Designing an antibody Fv against a Paenibacillus sigma24 family protein

The surface this antibody covers is mostly helical, a patch of leucine and isoleucine side chains flanked by a tyrosine and by charged residues, many of them basic. It belongs to a DNA-directed RNA polymerase specialized sigma24 family protein from Paenibacillus, and the sequence used may be a single domain of it.

Target sequence: MNGVADRTIELLRPVEVLCYQVAYYLLGNAADAAAASEEALLAMYRKPCLKSLTEEELHRLAKDTAIRCSLSRAKAIKIEQDQSSLQRL

Starting Fv: VH: EVQLVQSGAEVKKPGESLKISCKGSGYTVDYVFIGWVRQMPGKGLEWMGMILLQLSLAYYSEKFKVQVTISADKSISTAYLQWSSLKASDTAMYYCARHDIKTFIGLEYWGQGTLVTVSS VL: DIVMTQTPLSLSVTPGQPASISCRSSQSLLDSKGNSFLHWYLQKPGQSPQLLIYEASNRASGVPDRFSGSGSGTDFTLKISRVEAEDVGVYYCMQDIDLPFTFGQGTKVEIK

Co-folded model of the target and the binder:
């Protein structure tokens, strides 16, 4: 029985759409946005004090985490595109 | 060519409000963050935060998140930095700089700076 | 926050002699592909900062080849092979691998 994980998952549900929306704008497609938003939610899930956050603090953390994960993934996409462009030369 | 042009120097008294601007040209607002950097007199550079112009989505360094507001007007490619109540310790040079999430080569383009002086 | 530590904080150089500035980060600046998200800036007296070196070792457009960057992970070096009068100012390292982005304290370079 994993009661802690269940409560933590329920805390994150209200911010799932926010994370995806931020990631989708920054990354421009559904697949990358899903990946980055999932990474953001997972990073938040692992935080030890998540349950002590106010609703406002949780919203801010979700926004900030989604930006961080989206920028990290955008860097990976940039490197992949650069390698592809080099191969076409 | 990419340019960032900041509003002019300000001389203010403690307790007054202030909003300074950074207007960009030579690029579209898509995928552009405008960052703000503080330099106190005789001190180094401090990254304050940034804003994604398209969504007016701001990220703040923890030190500055309660001291300033970062905002944008994407229709004129402009970012703002504002104080509701200035303190003498806000005396500094403020730079804007562009973070390009397509290139990730750091802060290639900088504004000319806005000197803010807060004194009695 | 990733702490960026520069040494020395001040450097006085005879014209034509080499200079070397160190930057150390509290965490690795390498991504999973081996790129270093470490950049060097020069702020000349009375001017805005300007990009010199990006991604540890790449010279920005218009930067003379006497400037070179090296290092990986947590230890980085900026070298000026022959310091000229126009090179005076404050040099900063900066990381953008993780938010918040952070600068080193700066290294002031002066001519003797």
């Amino acid at each position: 029985m994993n009661g802690v994980a269940d409560r933590t998952i329920e805390l994150l549900r209200p911010v799932e759409v926010l994370c995806y929306q931020v990631a989708y704008y920054l990354l421009g497609n559904a697949a990358d946005a899903a990946a980055a938003s999932e990474e953001a939610l997972l990073a938040m899930y692992r935080k030890p004090c998540l349950k002590s956050l106010t609703e406002e603090e949780l919203h801010r953390l979700a926004k900030d985490t989604a930006i961080r994960c989206s920028l990290s993934r955008a860097k990976a996409i940039k490197i992949e595109q650069d390698q592809s462009s080099l191969q076409r030369l | 060519e990419v340019q960032l042009v900041q509003s002019g120097a300000e001389v203010k008294k403690p307790g007054e409000s202030l909003k300074i601007s950074c207007k960009g040209s030579g690029y579209t607002v898509d995928y552009v963050f405008i960052g703000w950097v503080r330099q106190m007199p005789g001190k180094g550079l401090e990254w304050m935060g940034m804003i994604l112009l398209q969504l007016s989505l701001a990220y703040y360094s923890e030190k500055f998140k309660v001291q300033v507001t970062i905002s944008a007007d994407k229709s004129i490619s402009t970012a703002y930095l504002q104080w509701s109540s200035l303190k003498a310790s806000d005396t500094a040079m403020y730079y804007c700089a562009r973070h390009d999430i397509k290139t990730f080569i750091g802060l290639e383009y900088w504004g000319q700076g806005t000197l803010v002086t807060v004194s009695s | 926050d990733i702490v960026m530590t520069q040494t020395p904080l001040s450097l006085s150089v005879t014209p034509g002699q080499p200079a070397s500035i160190s930057c150390r980060s509290s965490q690795s600046l390498l991504d999973s592909k081996g790129n270093s998200f470490l950049h060097w800036y020069l702020q000349k007296p009375g001017q805005s900062p300007q990009l010199l070196i990006y991604e540890a070792s790449n010279r920005a457009s218009g930067v003379p080849d006497r400037f070179s960057g090296s290092g990986s992970g947590t230890d980085f070096t900026l070298k000026i092979s022959r310091v000229e009068a126009e090179d005076v100012g404050v040099y900063y390292c900066m990381q953008d691998i993780d938010l918040p982005f952070t600068f080193g304290q700066g290294t002031k370079v002066e001519i003797k």

Numbering runs sequentially along each chain and follows no antibody scheme. Binder residues are labelled heavy-chain or light-chain. Every structure and outcome here comes from computation, and none from experiment.

At the start, the first two heavy-chain loops cover target V22, Y25 and L26, along with K63, D64, I67 and L71. CDR-H3 reaches target L71, A74, K75 and K78, while the light-chain loops meet target R68, K75 and I79. Each mutant is built on the best design so far, called the incumbent, and is compared with it.

Mutant 1. Heavy-chain F104Y adds a hydroxyl to a CDR-H3 ring that lies against target A74, K75 and K78. The result is a predicted loss, and the starting design remains the incumbent. The tyrosine keeps those contacts and hydrogen-bonds to the backbone of target A74, while heavy-chain I101 reaches target L26. These contacts do not explain the loss, a reminder that an added hydrogen bond need not improve a design.

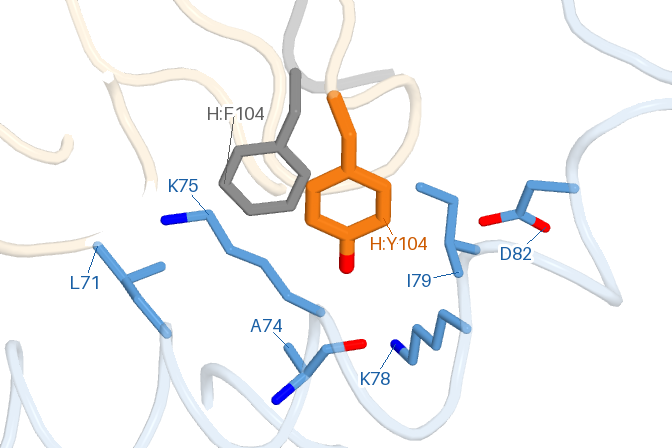
Heavy-chain F104Y beside target A74, K75 and K78, with the old side chain gray, the new one orange and target residues blue. In every panel, a dashed line is a polar contact in that particular model; only those that persist from model to model count as bonds in the text.

Mutant 2. Heavy-chain Y59D replaces a CDR-H2 tyrosine that rests on target D64 and I67. It scores far below the incumbent and is dropped. The complex cannot be modelled reliably, so the new contacts are unknown. Plausibly, removing the ring uncovers I67, and the added carboxylate repels D64.

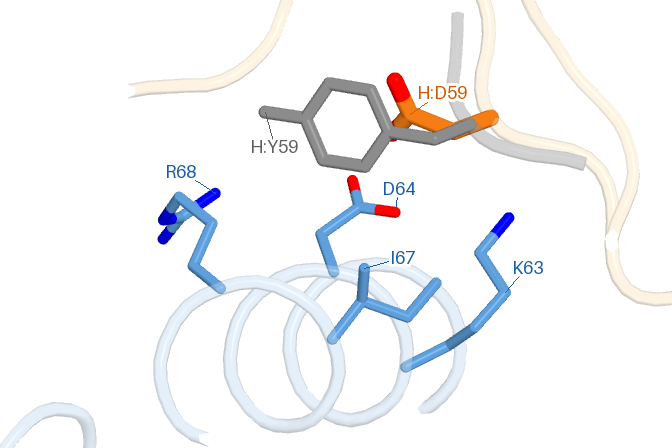
Heavy-chain Y59D with target K63, D64, I67 and R68.

Mutant 3. Heavy-chain F33K changes a CDR-H1 phenylalanine that touches target L26 and L71. The predicted loss is large, and phenylalanine stays. Again, no dependable binding arrangement emerges. A likely cause is the cost of putting a charged amine among leucines, which cannot replace the water it gives up.

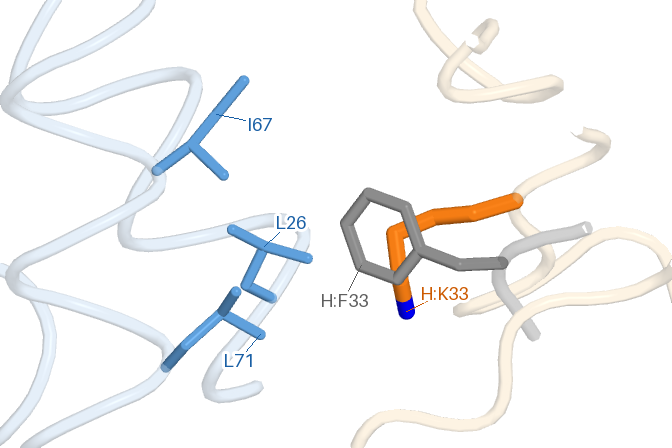
Heavy-chain F33K with target L26, I67 and L71.

Mutant 4. Heavy-chain F33S puts a small polar residue in place of the same ring over target L26 and L71. The prediction is essentially unchanged, so the incumbent stands. Serine makes no lasting contact, but heavy-chain L52 now meets target I67, and heavy-chain L55 meets target L26. Neighbors appear able to compensate for the ring, which suggests that lysine's trouble lies in what it introduces.

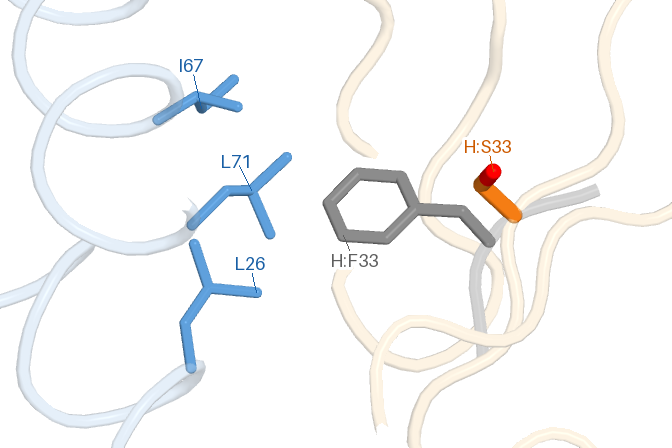
Heavy-chain F33S with target L26, I67 and L71.

Mutant 5. Light-chain N35Y enlarges a CDR-L1 residue that sits against target I79. It comes out ahead in the prediction and becomes the incumbent. The tyrosine still contacts I79. Elsewhere, heavy-chain I101 reaches target L26, light-chain L99 reaches target L71, and heavy-chain K65 is no longer near the like charge of target R60. Broader cover of the isoleucine may help, though the distant shifts could also contribute.

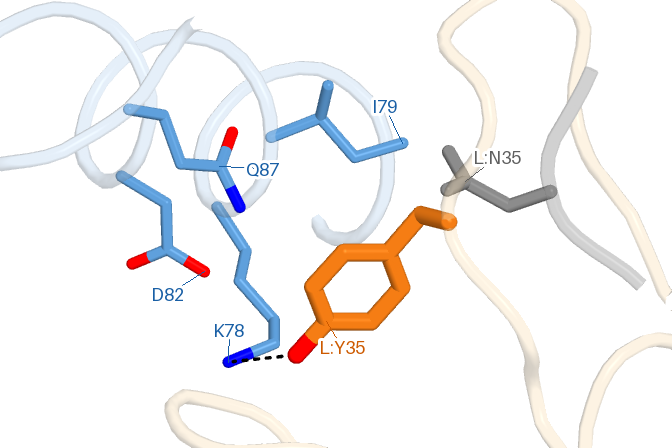
Light-chain N35Y near target K78, I79 and D82.

Mutant 6. Heavy-chain Y31K + F104Y alters a CDR-H1 tyrosine on target L26 and the CDR-H3 ring on target A74, K75 and K78. The pair is computed to be favorable, and both edits are carried forward. Heavy-chain K31 touches target L26, hydrogen-bonds to its backbone, and uses its own backbone to bond to target Y25. Heavy-chain Y104 lies against target L71, K75 and K78 and hydrogen-bonds to K75, which loses its bond to the backbone of light-chain D96. The new polar contacts may account for the gain, but neither edit can claim it: Y31K is untested alone, and F104Y alone is a predicted loss in the starting background.

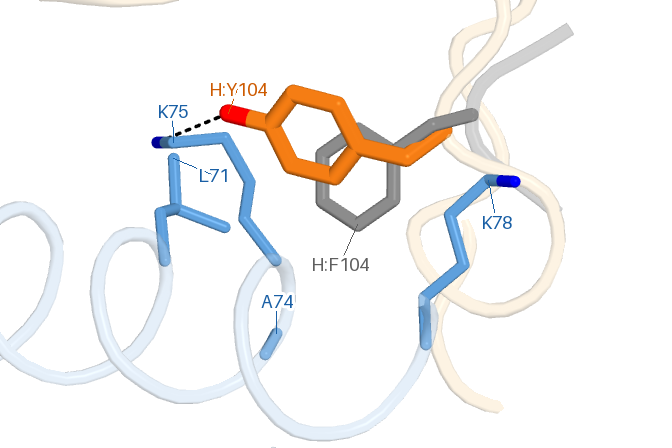
Heavy-chain F104Y with target L71, A74, K75 and K78.

Mutant 7. Light-chain D31F replaces a CDR-L1 aspartate that touches target I79. This brings a predicted gain and a new incumbent. The phenylalanine spreads across target K75, A76 and I79, and light-chain Y35 extends to target K78. Heavy-chain L57 and Y59 take over contact with target I67 from heavy-chain F33, while heavy-chain K31 loses its bond to target Y25. A broad nonpolar ring probably suits this helix face, where alanine, isoleucine and the hydrocarbon stem of lysine lie together.

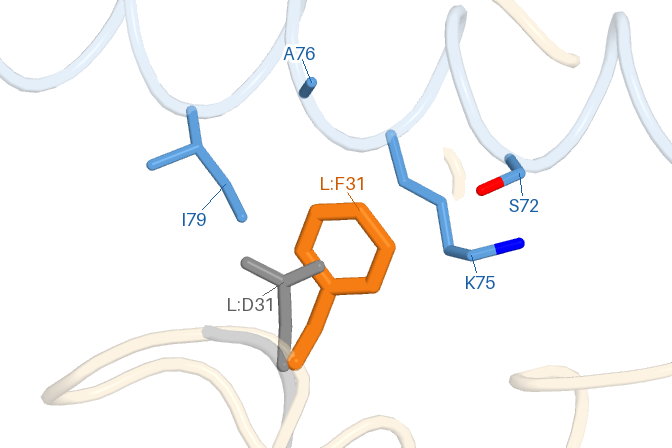
Light-chain D31F with target S72, K75, A76 and I79.

Mutant 8. Light-chain F31P substitutes proline for that ring on target K75, A76 and I79. The mutant scores below the incumbent and is set aside. Proline reaches only I79, and heavy-chain Y59 slips off target I67. Reduced coverage of the helix is the likely cause, and proline may also constrain the loop.

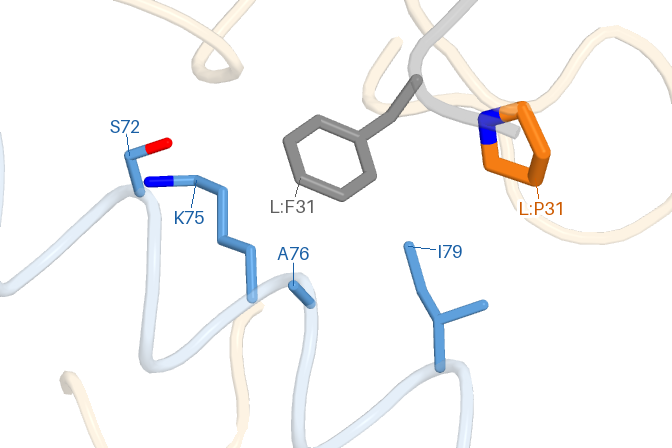
Light-chain F31P with target S72, K75, A76 and I79.

Mutant 9. Light-chain F31N + E55H changes the same ring together with a CDR-L2 glutamate that forms a salt bridge with target K78. It comes out far behind in the prediction, and neither edit is kept. Asparagine only grazes target K75, A76 and I79, and histidine finds no stable partner. The backbone of heavy-chain T103 also loses its hydrogen bond to K78. Lost packing and lost charge pairing may both matter, but their shares cannot be separated.

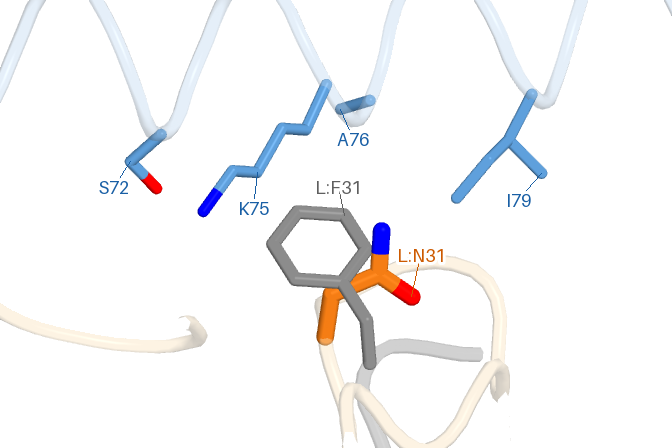
Light-chain F31N with target S72, K75, A76 and I79.

Mutant 10. Light-chain D98N neutralizes a CDR-L3 aspartate that is salt-bridged to target R68. It scores about level with the incumbent, which is retained. Asparagine has no persistent contact, and light-chain L99 also leaves R68. The bridge seems to contribute little overall, as often happens when water competes for both charges.

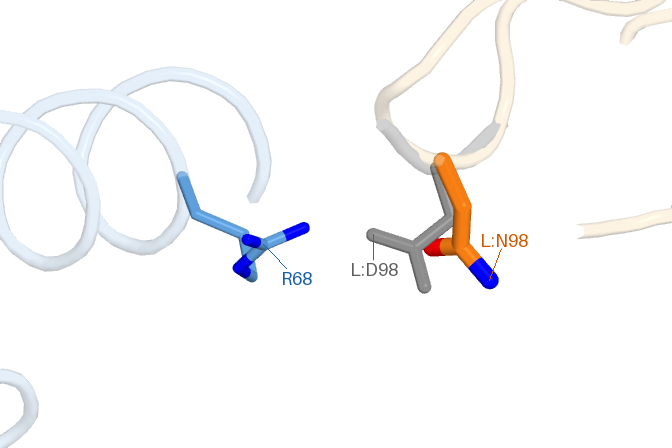
Light-chain D98N beside target R68.

Mutant 11. Heavy-chain L55M + light-chain D98E varies a CDR-H2 leucine on target Y25 and the aspartate paired with target R68. The combination is computed to be neutral and is not adopted. Methionine keeps the Y25 contact, glutamate fails to hold the bridge, and light-chain K33 meets target I79 and Q83. This fits a dispensable bridge, although opposing effects could be cancelling.

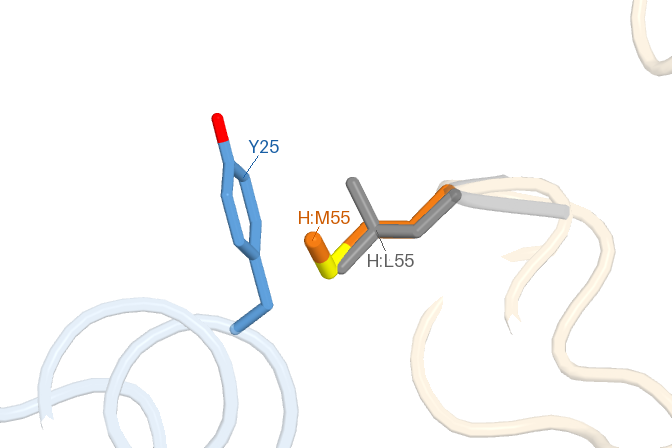
Heavy-chain L55M beside target Y25.

Mutant 12. Light-chain Y35R + I97V edits two loops. In the incumbent, the tyrosine lies along target K78, I79 and D82 and hydrogen-bonds to D82, while the CDR-L3 isoleucine bonds to target K75 through its backbone. Neither gain nor loss is predicted, and the incumbent stays. Arginine keeps the I79 contact and forms a salt bridge with D82, but its nearness to the positive K78 may offset that attraction. Valine preserves the backbone bond.

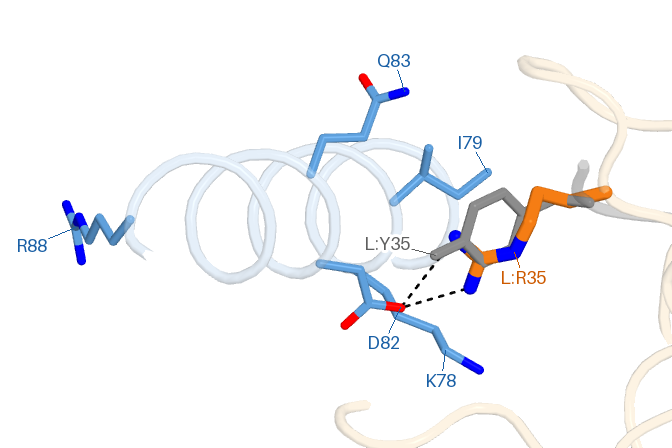
Light-chain Y35R near target K78, I79, D82 and Q83.

Mutant 13. Heavy-chain D30L + Y59R replaces a CDR-H1 aspartate with no regular target contact and the tyrosine that covers target D64 and I67 and now hydrogen-bonds to R68. The pair is computed to be unfavorable and is discarded. Leucine stays out of contact. Arginine retains the packing, pairs with the charge of D64 and bonds to its backbone, but sits close to the positive R68, from which light-chain L99 withdraws. Repulsion and loss of the ring may outweigh the new bridge, though an effect of D30L cannot be excluded.

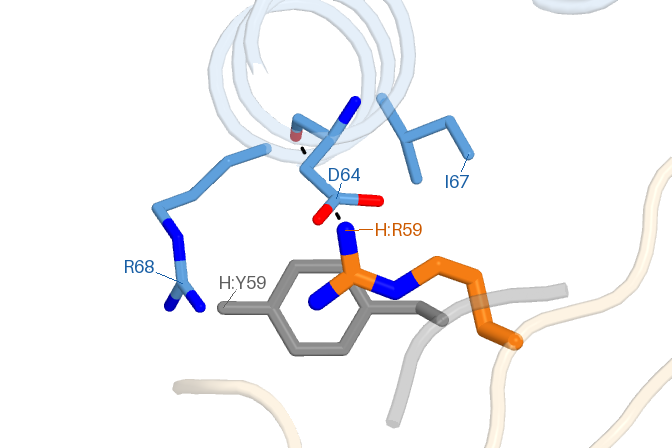
Heavy-chain Y59R with target D64, I67 and R68.

Mutant 14. Light-chain I97H changes the residue whose backbone hydrogen-bonds to target K75. The prediction is roughly a tie, so isoleucine remains. Histidine makes the same bond, although heavy-chain Y104 loses its own bond to K75. A contact made by the main chain probably leaves considerable freedom in the side chain.

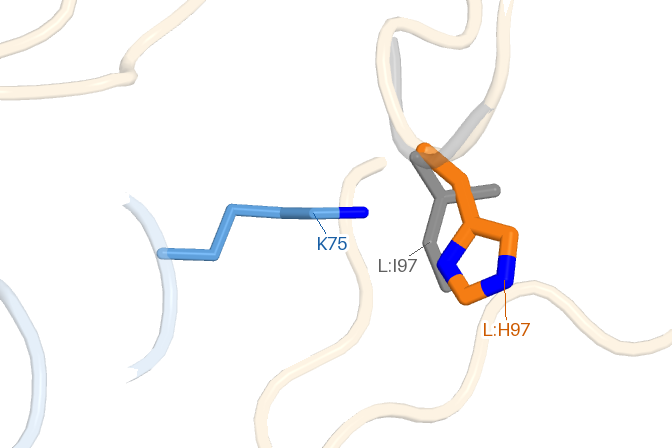
Light-chain I97H beside target K75.

Mutant 15. Heavy-chain F33Y + Y59P alters the ring on target L26 and the tyrosine that engages target D64, I67 and R68. A predicted loss follows, leaving the incumbent in place. The new tyrosine still touches L26, whereas proline merely brushes I67. The contacts point to heavy-chain position 59, in line with its other substitutions, but this pair does not isolate it.

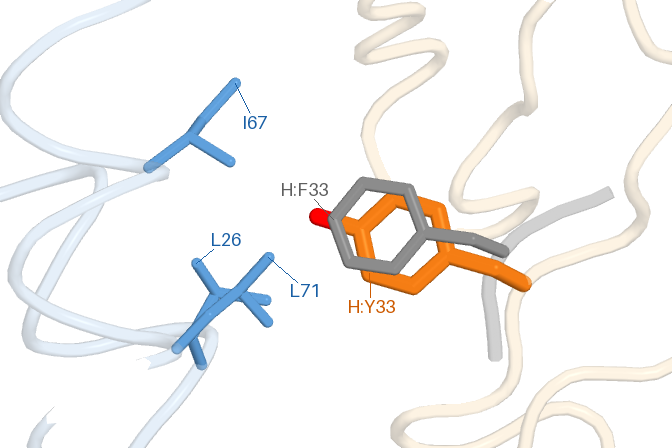
Heavy-chain F33Y with target L26, I67 and L71.

Mutant 16. Light-chain Y35R, now alone, replaces the tyrosine along target K78, I79 and D82. It comes out about even in the prediction and is not carried forward. Arginine again touches I79 and bridges to D82 while lying near K78. The agreement with mutant 12 suggests that I97V masks nothing there, and that either long side chain can serve here.

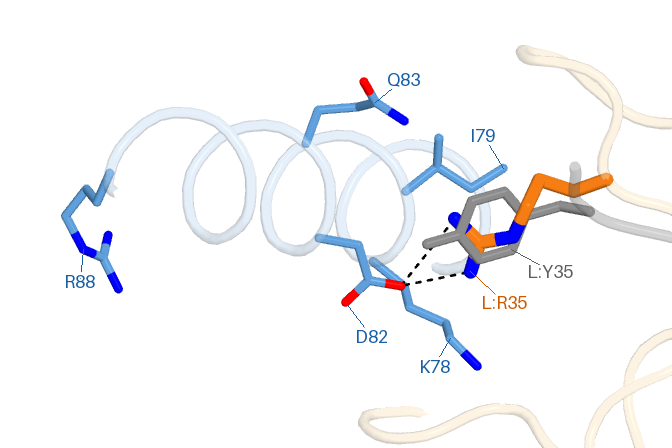
Light-chain Y35R with target K78, I79, D82 and Q83.

Mutant 17. Light-chain F31H exchanges the phenyl ring on target K75, A76 and I79 for an imidazole. It scores below the incumbent, and phenylalanine is kept. Histidine touches the same residues, but heavy-chain Y59 leaves target I67, heavy-chain Y104 leaves target L71, and heavy-chain T103 loses its bond to target K78. The smaller, more polar ring probably covers this nonpolar surface less effectively.

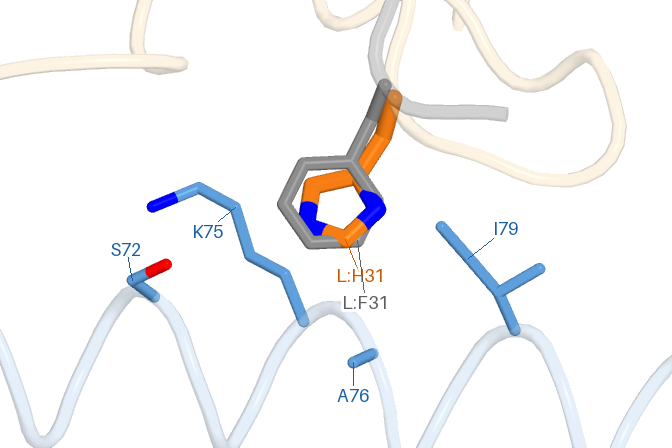
Light-chain F31H with target S72, K75, A76 and I79.

The best design overall is mutant 7, which carries heavy-chain Y31K + F104Y and light-chain D31F + N35Y. It scores far above the start, and its interface is modelled with confidence.

Final Fv: VH: EVQLVQSGAEVKKPGESLKISCKGSGYTVDKVFIGWVRQMPGKGLEWMGMILLQLSLAYYSEKFKVQVTISADKSISTAYLQWSSLKASDTAMYYCARHDIKTYIGLEYWGQGTLVTVSS VL: DIVMTQTPLSLSVTPGQPASISCRSSQSLLFSKGYSFLHWYLQKPGQSPQLLIYEASNRASGVPDRFSGSGSGTDFTLKISRVEAEDVGVYYCMQDIDLPFTFGQGTKVEIK

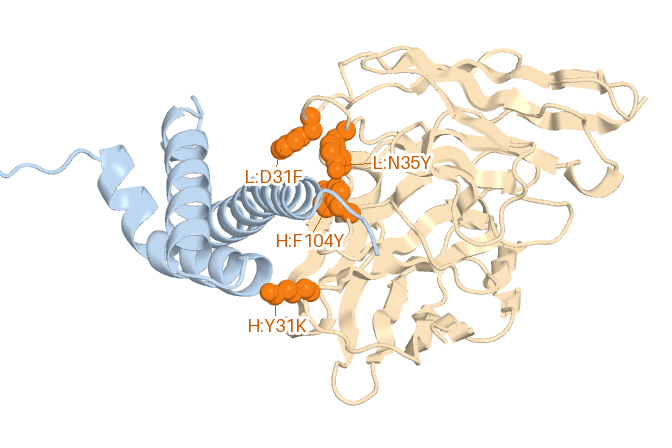
The whole final complex, with the target pale blue, the binder pale orange and side chains that differ from the start as orange spheres.

The predictions favor broad side chains along the target helix from K75 to D82. Light-chain position 31 does best with a large nonpolar ring, phenylalanine outranking aspartate, proline and histidine. Light-chain position 35 accepts tyrosine or arginine, each covering target I79 and offering a polar group to D82. Heavy-chain Y104 sits over target L71 and K75, though it is favored only in a design that also has heavy-chain K31 and light-chain Y35. The acid at light-chain position 55, paired with target K78, seems worth keeping, but it is never edited alone.

Across the rest of the site, the predictions favor tyrosine at heavy-chain position 59, against target D64, I67 and R68, since every mutant lacking it falls behind. Nonpolar heavy-chain residues 33, 52, 55, 57 and 101 cover the patch around target Y25, L26, I67 and L71. Heavy-chain position 33 tolerates serine, and light-chain positions 97 and 98 tolerate the substitutions tried. The changes to avoid are a lysine facing the target's leucines, a smaller or more polar residue at light-chain position 31, and trading the ring at heavy-chain position 59 for a charge or a proline.